Substitutions in a nanobody against an alphaproteobacterial Nudix hydrolase

The surface covered by this nanobody combined a stretch of β-strands bearing glycines, tyrosines and aliphatic side chains, several largely polar loops, and a tryptophan just ahead of a helix. It belonged to a Nudix hydrolase domain-containing protein from Alphaproteobacteria. Every structure and binding effect described here was computed, and none was measured.

Target sequence: MTKYPEQPVPGVGVVVFKENNVLVIKRRNPPRKGQWSIPGGKQKLGETWQDTAKREVREETGIEIRLIGLVDVVDAIIEDDKKNKNGKINRGPLRKKTNVAYHYTLIDCAAYWESGSLMAGSDATEAEWWPIDRLKELQLWSETERIIQKAKSLRNKEMNVER

Starting nanobody: QVQLQESGGGLVEAGGSLRLSCLGSGLKLSSLDMGWFRQAPGKEREFVASIGSRDGGTNYADSVKGRFTISRDNAKNTVYLQMSSLKPEDTAVYYCAGRVAINLNVWGQGTQVTVSS

The predicted pose of the binder on its target:
Amino acid sequence: MTKYPEQPVPGVGVVVFKENNVLVIKRRNPPRKGQWSIPGGKQKLGETWQDTAKREVREETGIEIRLIGLVDVVDAIIEDDKKNKNGKINRGPLRKKTNVAYHYTLIDCAAYWESGSLMAGSDATEAEWWPIDRLKELQLWSETERIIQKAKSLRNKEMNVER
Amino acid sequence: QVQLQESGGGLVEAGGSLRLSCLGSGLKLSSLDMGWFRQAPGKEREFVASIGSRDGGTNYADSVKGRFTISRDNAKNTVYLQMSSLKPEDTAVYYCAGRVAINLNVWGQGTQVTVSS
């Protein structure tokens, strides 16, 4: 819920694998009711992003995970281009990017299920193990699907490495 | 202020067509996955269509596939939903949405579409 932040907000998303399934969640709060995504949330002060990944998955689903690695880091920067009709913005440059409505640094990572069973109905969250080859049925946002596919590639490389 | 502004709703006869528009005000839609959702009275909101920010890939709910087309005009900062072969079952408030972050979307206020038989 951070609009017009003073600084970038770091967030972590986690693609969790268990066999041929991926962990998906659905929040029941309007207006997002009925839309699936991956576990994740904001990084807290004092956490590494690995700490955030483990905490968010545990809090949202009851699952303990073992991290595979980093999948991608992306910026989500949403500007408010509305200017004051009085034109006062032209002299005071956008020094603080005061028109930035949202700014997230998104750290997406991959993990394996390690232990635990899904907690049903925690807060307004529903969680499910979903077959990777049926992701299209969930109507995920394109970016979410991209991250899951990239995480799958990372998992496959890690499984095939022999040292 | 960041806003999504829907327009183009209205009353139309079954079999007819409408085009909905979603204008980004203070929000560059070209960088967001964008979508349309709808909510009929007494029902949960449901997915209708989406268009990806990176590859422009589209997805549709089975109930509208072949009848509705989502598109994007980045120069006009606008996303469209072209609806054809409308049925009374398509009657709903239609919402435009954009994905900001993992669990954060921005939503428009909605535009009413009413399909009479």

Numbering ran sequentially along each chain, without an antibody scheme. A script chose the substitutions, and each candidate was built from and compared with the incumbent, the best design up to that point.

The first candidate carried p.Asp33Ser in CDR1. The aspartate had rested against target Trp141 and Ser142 and hydrogen bonded to the backbone of Ser142 and Glu143. Predicted affinity fell sharply, and no reliable binding mode emerged. Those backbone groups lay at the start of a helix, where a carboxylate is often favorable, and a short, neutral serine probably could not fill that role.

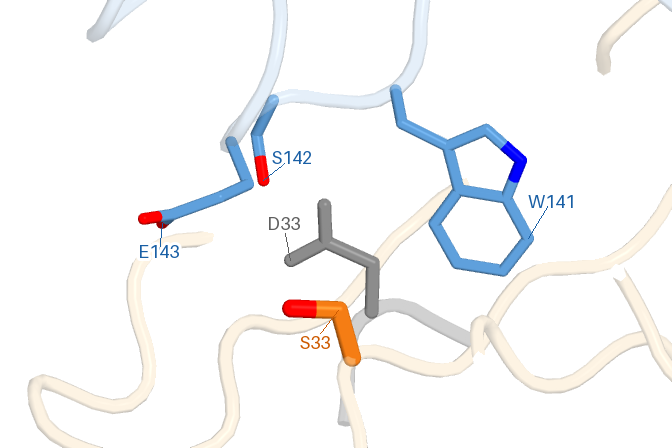
The p.Asp33Ser site, with the old side chain gray, the new one orange, and target Trp141, Ser142 and Glu143 blue. Each close-up shows one of several predicted models, with close polar atoms joined by dashes; only those that persist from model to model count as bonds in the text.

In CDR3, p.Asn103Ile replaced an asparagine that hydrogen bonded to target Arg27 and the backbone of Gly40. Computed binding went down a long way. Isoleucine only grazed target Gly41, and binder Val100 and Leu104 lost touch with target Tyr104. The branched side chain apparently gave up polar bonds without providing useful packing in return.

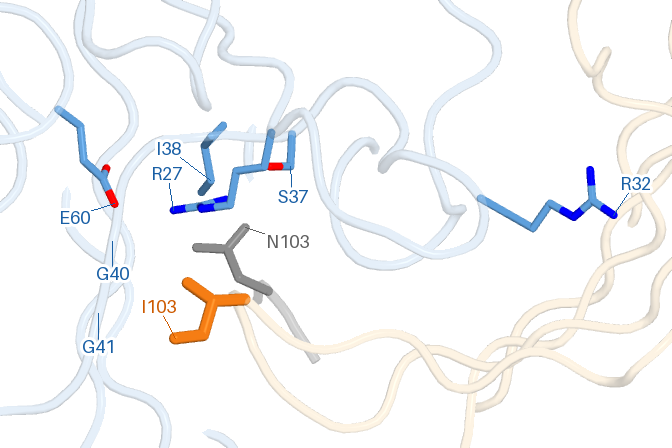
Binder p.Asn103Ile among target Arg27, Gly40 and Gly41.

Next came p.Gly98Val, at a CDR3 glycine that had only brushed target Trp141. The result was a large fall in predicted affinity. Valine made marginal contact with target Ile78, and despite gains elsewhere, binder Ala101 and Ile102 parted from target Leu106 and Gly13. The loop may have needed glycine's small size or backbone freedom to seat its tip.

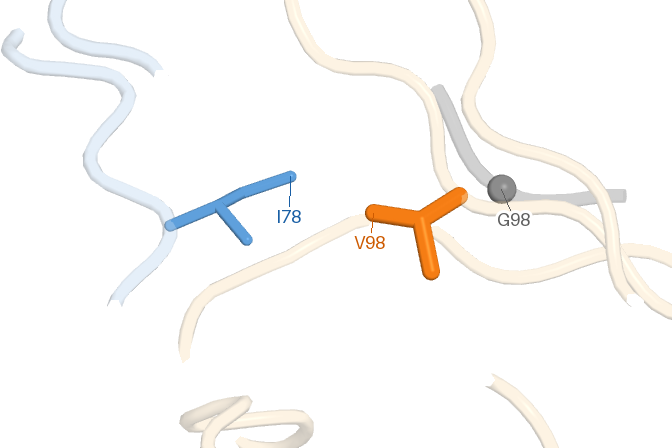
Binder p.Gly98Val beside target Ile78.

With p.Asp33Lys, the charge was reversed on the CDR1 residue that bonded to the backbone of target Ser142 and Glu143. Computed binding dropped steeply. The nanobody could not be placed with confidence, plausibly because lysine cannot accept hydrogen bonds from backbone amides and is poorly matched to the positive end of a helix.

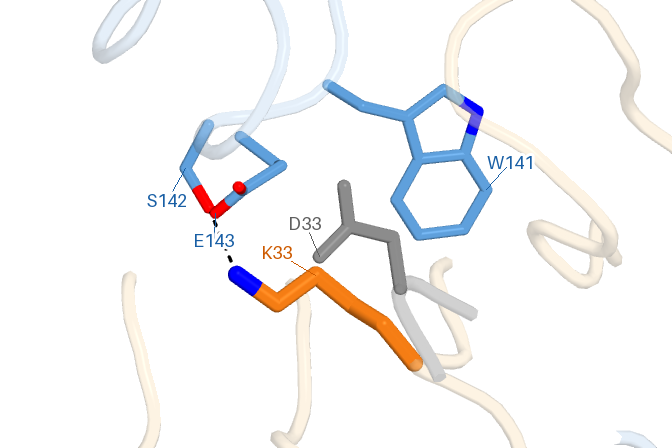
Target Trp141, Ser142 and Glu143 around binder p.Asp33Lys.

At the base of CDR3, p.Ala97Trp enlarged an alanine that sat against target Trp141. Predicted affinity fell far below the incumbent's. The new ring found no stable partner, the nanobody shifted, and binder Phe37 came away from target Trp141. There was probably too little room for an indole.

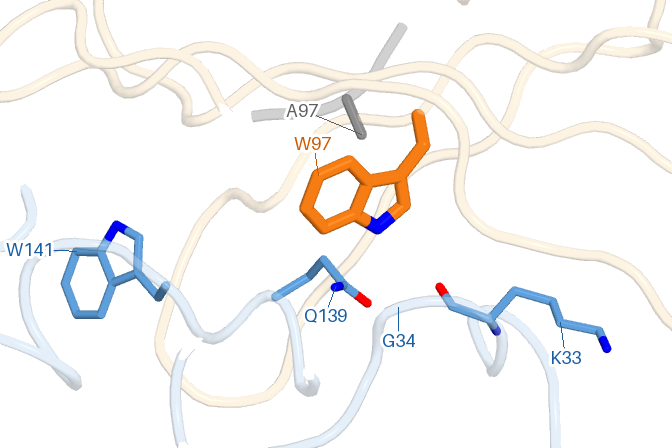
Binder p.Ala97Trp with target Lys33, Gly34, Gln139 and Trp141.

The CDR2 substitution p.Gly52Phe put a ring where glycine had scarcely reached target Ser142. Computed binding went down heavily. Phenylalanine did meet target Glu143, but binder Asp33 lost its hydrogen bonds to the helix backbone and binder Arg54 left target Arg146. The added contact seemed to displace more valuable ones.

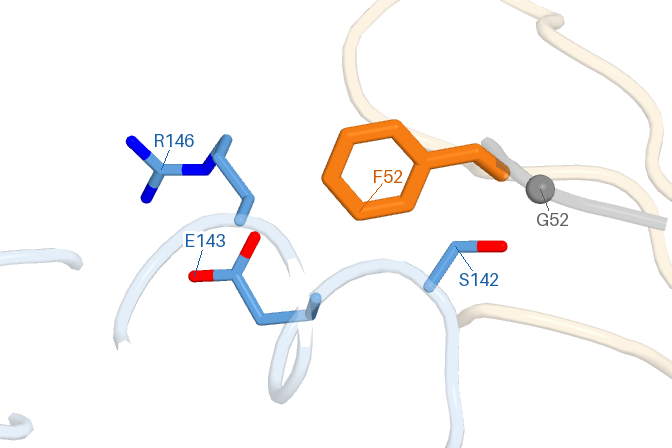
Binder p.Gly52Phe near target Ser142, Glu143 and Arg146.

Another candidate, p.Leu104Tyr, altered the CDR3 leucine lying against target Tyr102 and Tyr104. It brought a severe fall in predicted affinity. With no dependable pose, the contacts could not explain why, although a longer, rigid side chain might have crowded the target's rings.

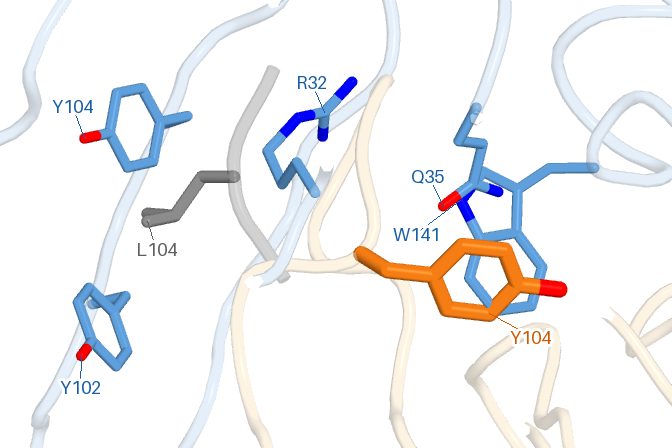
Binder p.Leu104Tyr laid onto the incumbent's pose, with target Tyr102, Tyr104 and Trp141.

The CDR3 substitutions p.Ile102Asn, p.Asn103Asp and p.Asn105Gln were made together. Binder Ile102 had touched target Gly13, Asn103 had bonded to target Arg27 and Gly40, and Asn105 to target Gln35 and Trp141. Computed binding went far down. In a shifted pose, Asn102 bonded to target Thr144, Asp103 hardly reached target Arg27, and Gln105 kept target Gln35 but lost Trp141. No single substitution could be blamed.

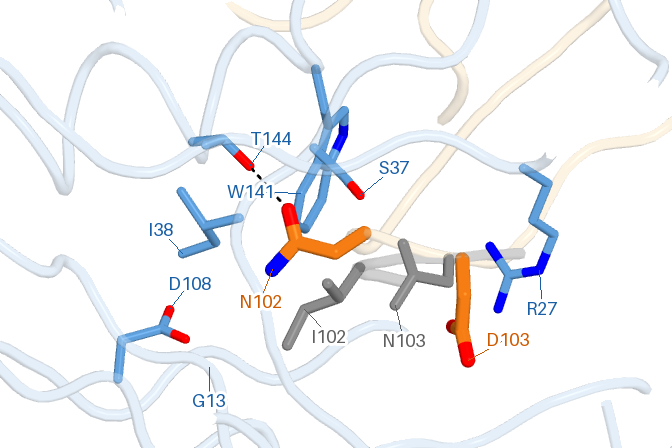
Binder p.Ile102Asn and p.Asn103Asp with target Gly13, Arg27, Ser37 and Thr144.

A CDR1 candidate combined p.Gly26Asn, p.Leu32Gln and p.Asp33Thr. The glycine had skimmed target Glu79 through Lys82, the leucine had leaned on target Ile78, and the aspartate had held the start of the target helix. Predicted affinity dropped greatly, and no trustworthy complex was obtained. Losing the aspartate might have sufficed, given the earlier results, but the effects were not separable.

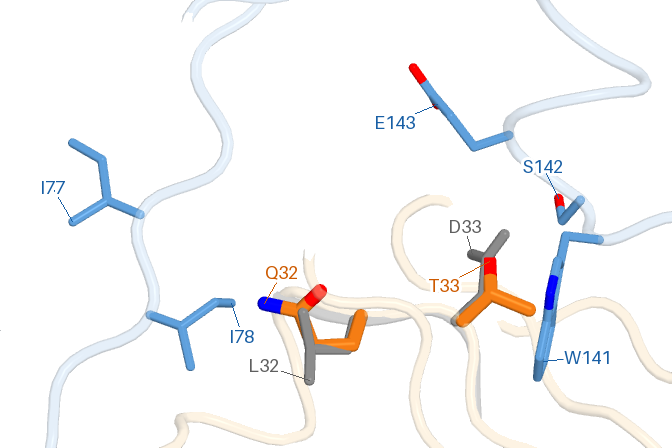
Binder p.Asp33Thr and p.Leu32Gln laid onto the incumbent's pose, with target Ile78, Trp141, Ser142 and Glu143.

Still on the starting sequence, p.Ala101Val enlarged a CDR3 residue facing target Tyr104 and Leu106. Computed binding went up, and this candidate became the incumbent. Valine kept both partners and probably filled the hydrophobic space beside them more fully. Elsewhere, binder Gln3 gained hydrogen bonds to target Lys3 and Tyr102, while binder Ile102 lost its contact with target Gly13.

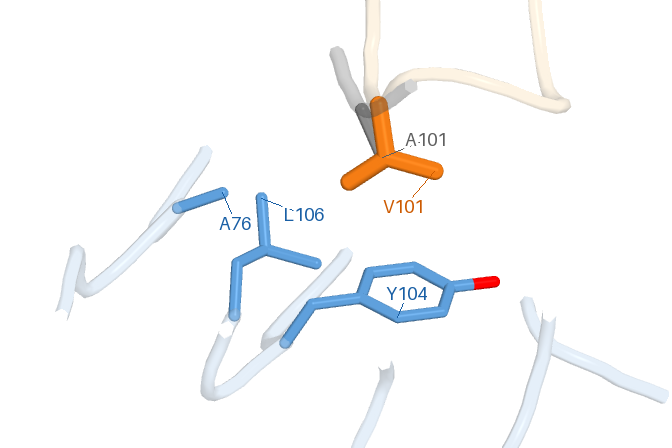
Binder p.Ala101Val beside target Ala76, Tyr104 and Leu106.

On that background, p.Asn103Phe removed the CDR3 amide that bonded to target Arg27 and the Gly40 backbone. Predicted affinity rose, so Phe103 joined Val101 in the incumbent. The ring lay against target Gly11, Gly40, Gly41, Lys42 and Tyr104. Glycines leave the backbone exposed, and a flat aromatic face could plausibly cover that surface in a way isoleucine had not.

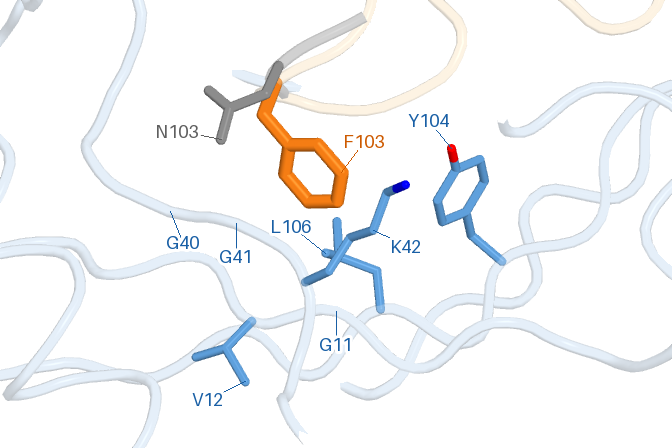
Binder p.Asn103Phe among target Gly11, Gly40, Gly41, Lys42 and Tyr104.

The substitution p.Asp33Asn kept the shape but removed the charge of the CDR1 side chain bonded to the backbone of target Ser142 and Glu143. Computed binding went down. Asparagine still touched target Trp141 but made neither hydrogen bond, which suggested that the carboxylate itself mattered.

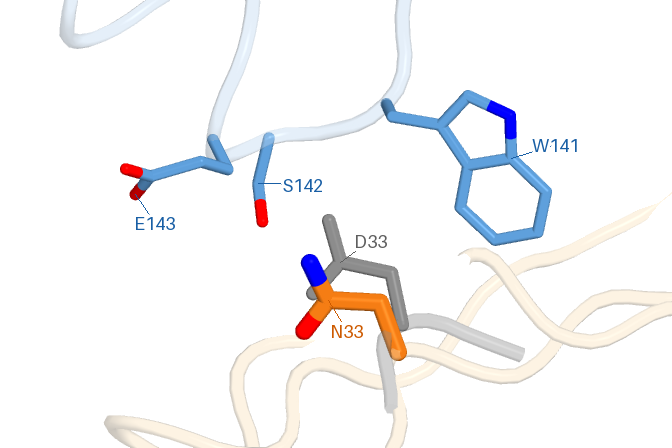
Binder p.Asp33Asn next to target Trp141, Ser142 and Glu143.

Then p.Ile102Asn was tried alone, at a CDR3 isoleucine now contacting target Gly13, Ile38 and Leu106. Predicted affinity was essentially unchanged, and the incumbent stayed. Asparagine retained target Ile38 and added hydrogen bonds with target Arg27 and the Pro39 backbone. The polar gains seemed to offset the lost packing.

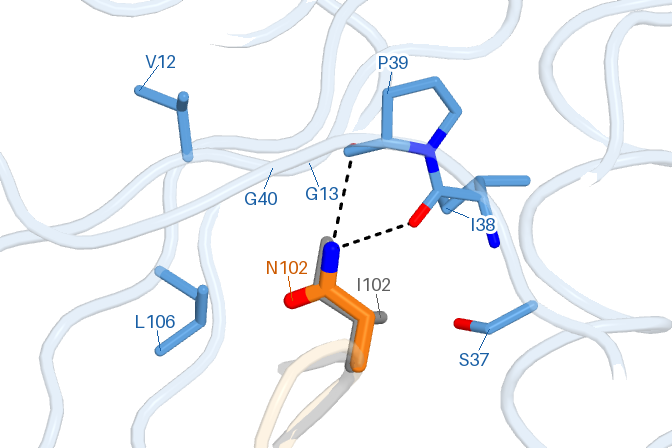
Target Gly13, Ile38, Pro39 and Leu106 around binder p.Ile102Asn.

With p.Val101Met, a longer side chain replaced the CDR3 valine resting on target Tyr104. A steep drop in computed binding followed. Methionine reached target Ile38 and Leu106 instead, the nanobody moved, and binder Gln3 lost its bonds to target Lys3 and Tyr102. The site apparently had room for little more than valine.

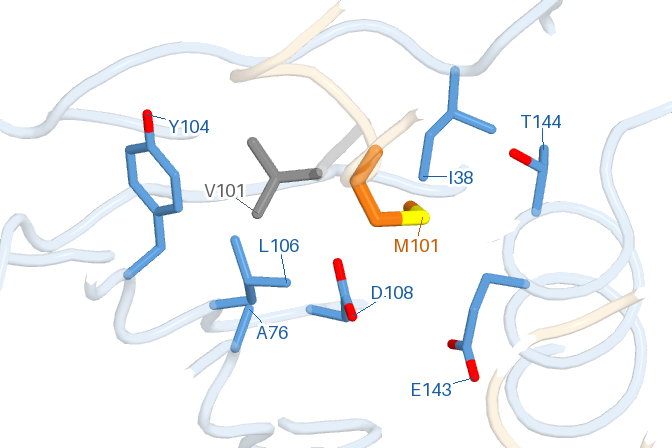
Binder p.Val101Met with target Ile38, Tyr104 and Leu106.

The candidate carrying p.Phe103Ser lacked the CDR3 ring that had covered the target's glycine patch, Lys42 and Tyr104. Predicted affinity fell a long way. Serine was left with a main-chain hydrogen bond to target Arg32, and binder Ile102 lost contacts with target Gly13 and Ser37. It was probably too small to replace the ring's packing.

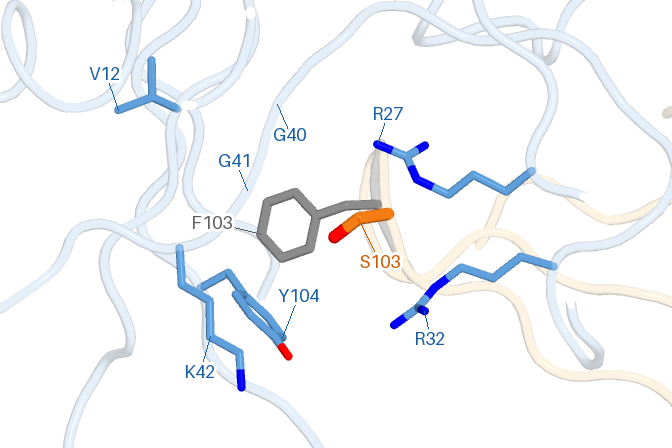
Binder p.Phe103Ser near target Arg32, Gly40, Gly41 and Tyr104.

In CDR2, p.Asn59His changed a residue hydrogen bonded to target Gln139. Computed binding held about level, and the substitution was not kept. Histidine lost the bond and only brushed target Ser142, suggesting that the bond had contributed little.

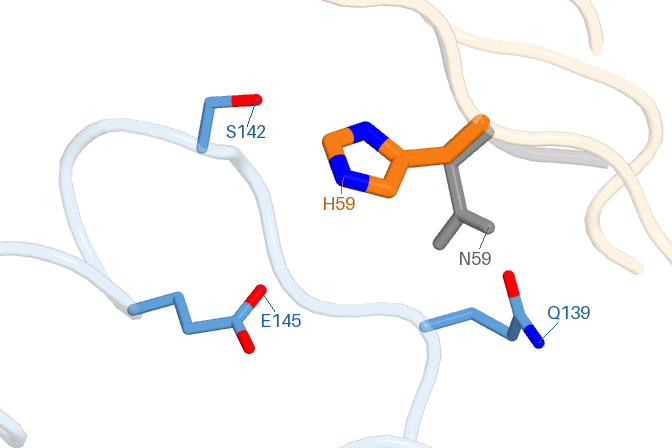
Binder p.Asn59His with target Gln139, Ser142 and Glu145.

Another combination joined p.Gly26Leu and p.Met34Glu in CDR1 with p.Phe103Leu in CDR3. The glycine's backbone had bonded to target Lys3 and Asp81, the methionine had grazed target Trp141, and the phenylalanine had covered the glycine patch. Predicted affinity fell drastically, with no credible pose to interpret. Position 34 usually points into the nanobody core, where a charge could be disruptive, but any of the three might have contributed.

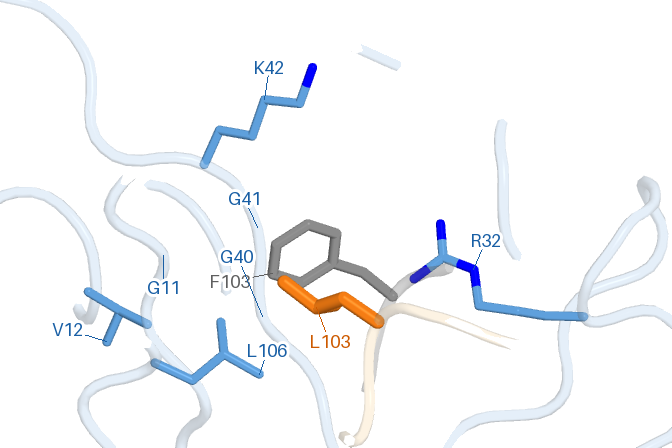
Binder p.Phe103Leu among target Gly11, Gly40, Gly41 and Lys42.

The CDR2 substitution p.Asn59Leu was combined with p.Ile102Asn and p.Asn105Glu in CDR3. Binder Asn59 had bonded to target Gln139, Ile102 had touched target Gly13, Ile38 and Leu106, and Asn105 had bonded to target Trp141. Computed binding went up, and all three were kept. Leu59 lay against target Gln139, Asn102 bonded to the backbone of target Val12 and Pro39, and Glu105 held target Trp141 while adding Gly34 and the Gln35 backbone. Binder Arg45 also gained bonds to the backbone of target Lys33 and Gly34. Better pairing with exposed backbone was a plausible cause, but no one substitution earned the credit, and p.Ile102Asn alone had been neutral.

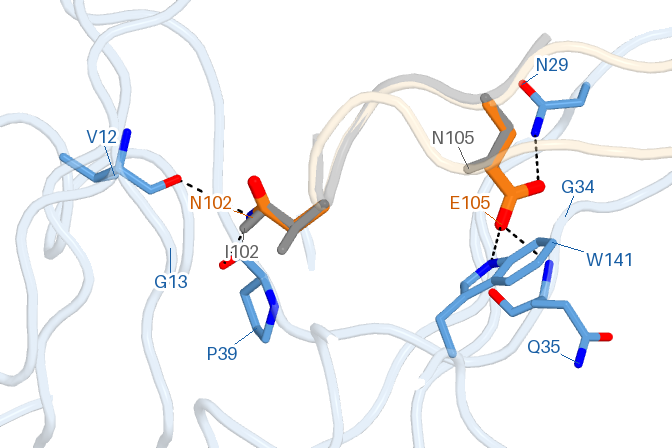
Binder p.Ile102Asn and p.Asn105Glu with target Val12, Gly34, Gln35, Pro39 and Trp141.

The best design overall thus carried p.Asn59Leu, p.Ala101Val, p.Ile102Asn, p.Asn103Phe and p.Asn105Glu. Its predicted affinity was far above that of the starting nanobody, and its interface was modelled with confidence.

Final nanobody: QVQLQESGGGLVEAGGSLRLSCLGSGLKLSSLDMGWFRQAPGKEREFVASIGSRDGGTLYADSVKGRFTISRDNAKNTVYLQMSSLKPEDTAVYYCAGRVVNFLEVWGQGTQVTVSS

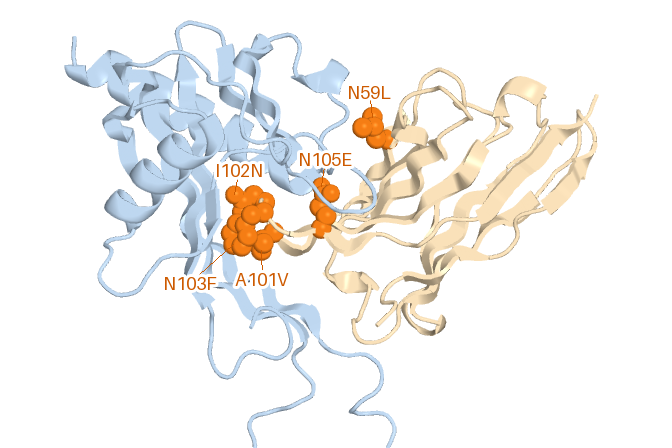
The whole final complex, with the target pale blue, the binder pale orange, and side chains that differ from the start as orange spheres.

Taken together, the predictions favored a binder that engaged the target's strands through CDR3 and its helix through CDR1. In CDR3 that meant a compact hydrophobic valine at 101 against target Tyr104 and Leu106, a flat aromatic ring at 103 over target Gly40 and Gly41, and aliphatic Val100 and Leu104 against the target tyrosines. In CDR1 it meant aspartate at 33, where no replacement tried matched the carboxylate. Binder positions 59 and 102 were more tolerant, and leucine and asparagine there were favored as a set with glutamate at 105.

The predictions argued against adding bulk at binder Gly52, Ala97 or Gly98, against methionine at 101 or tyrosine at 104, and against isoleucine or serine at 103. They favored side chains that filled the available space while leaving CDR3 seated and binder Asp33 bonded to the target helix.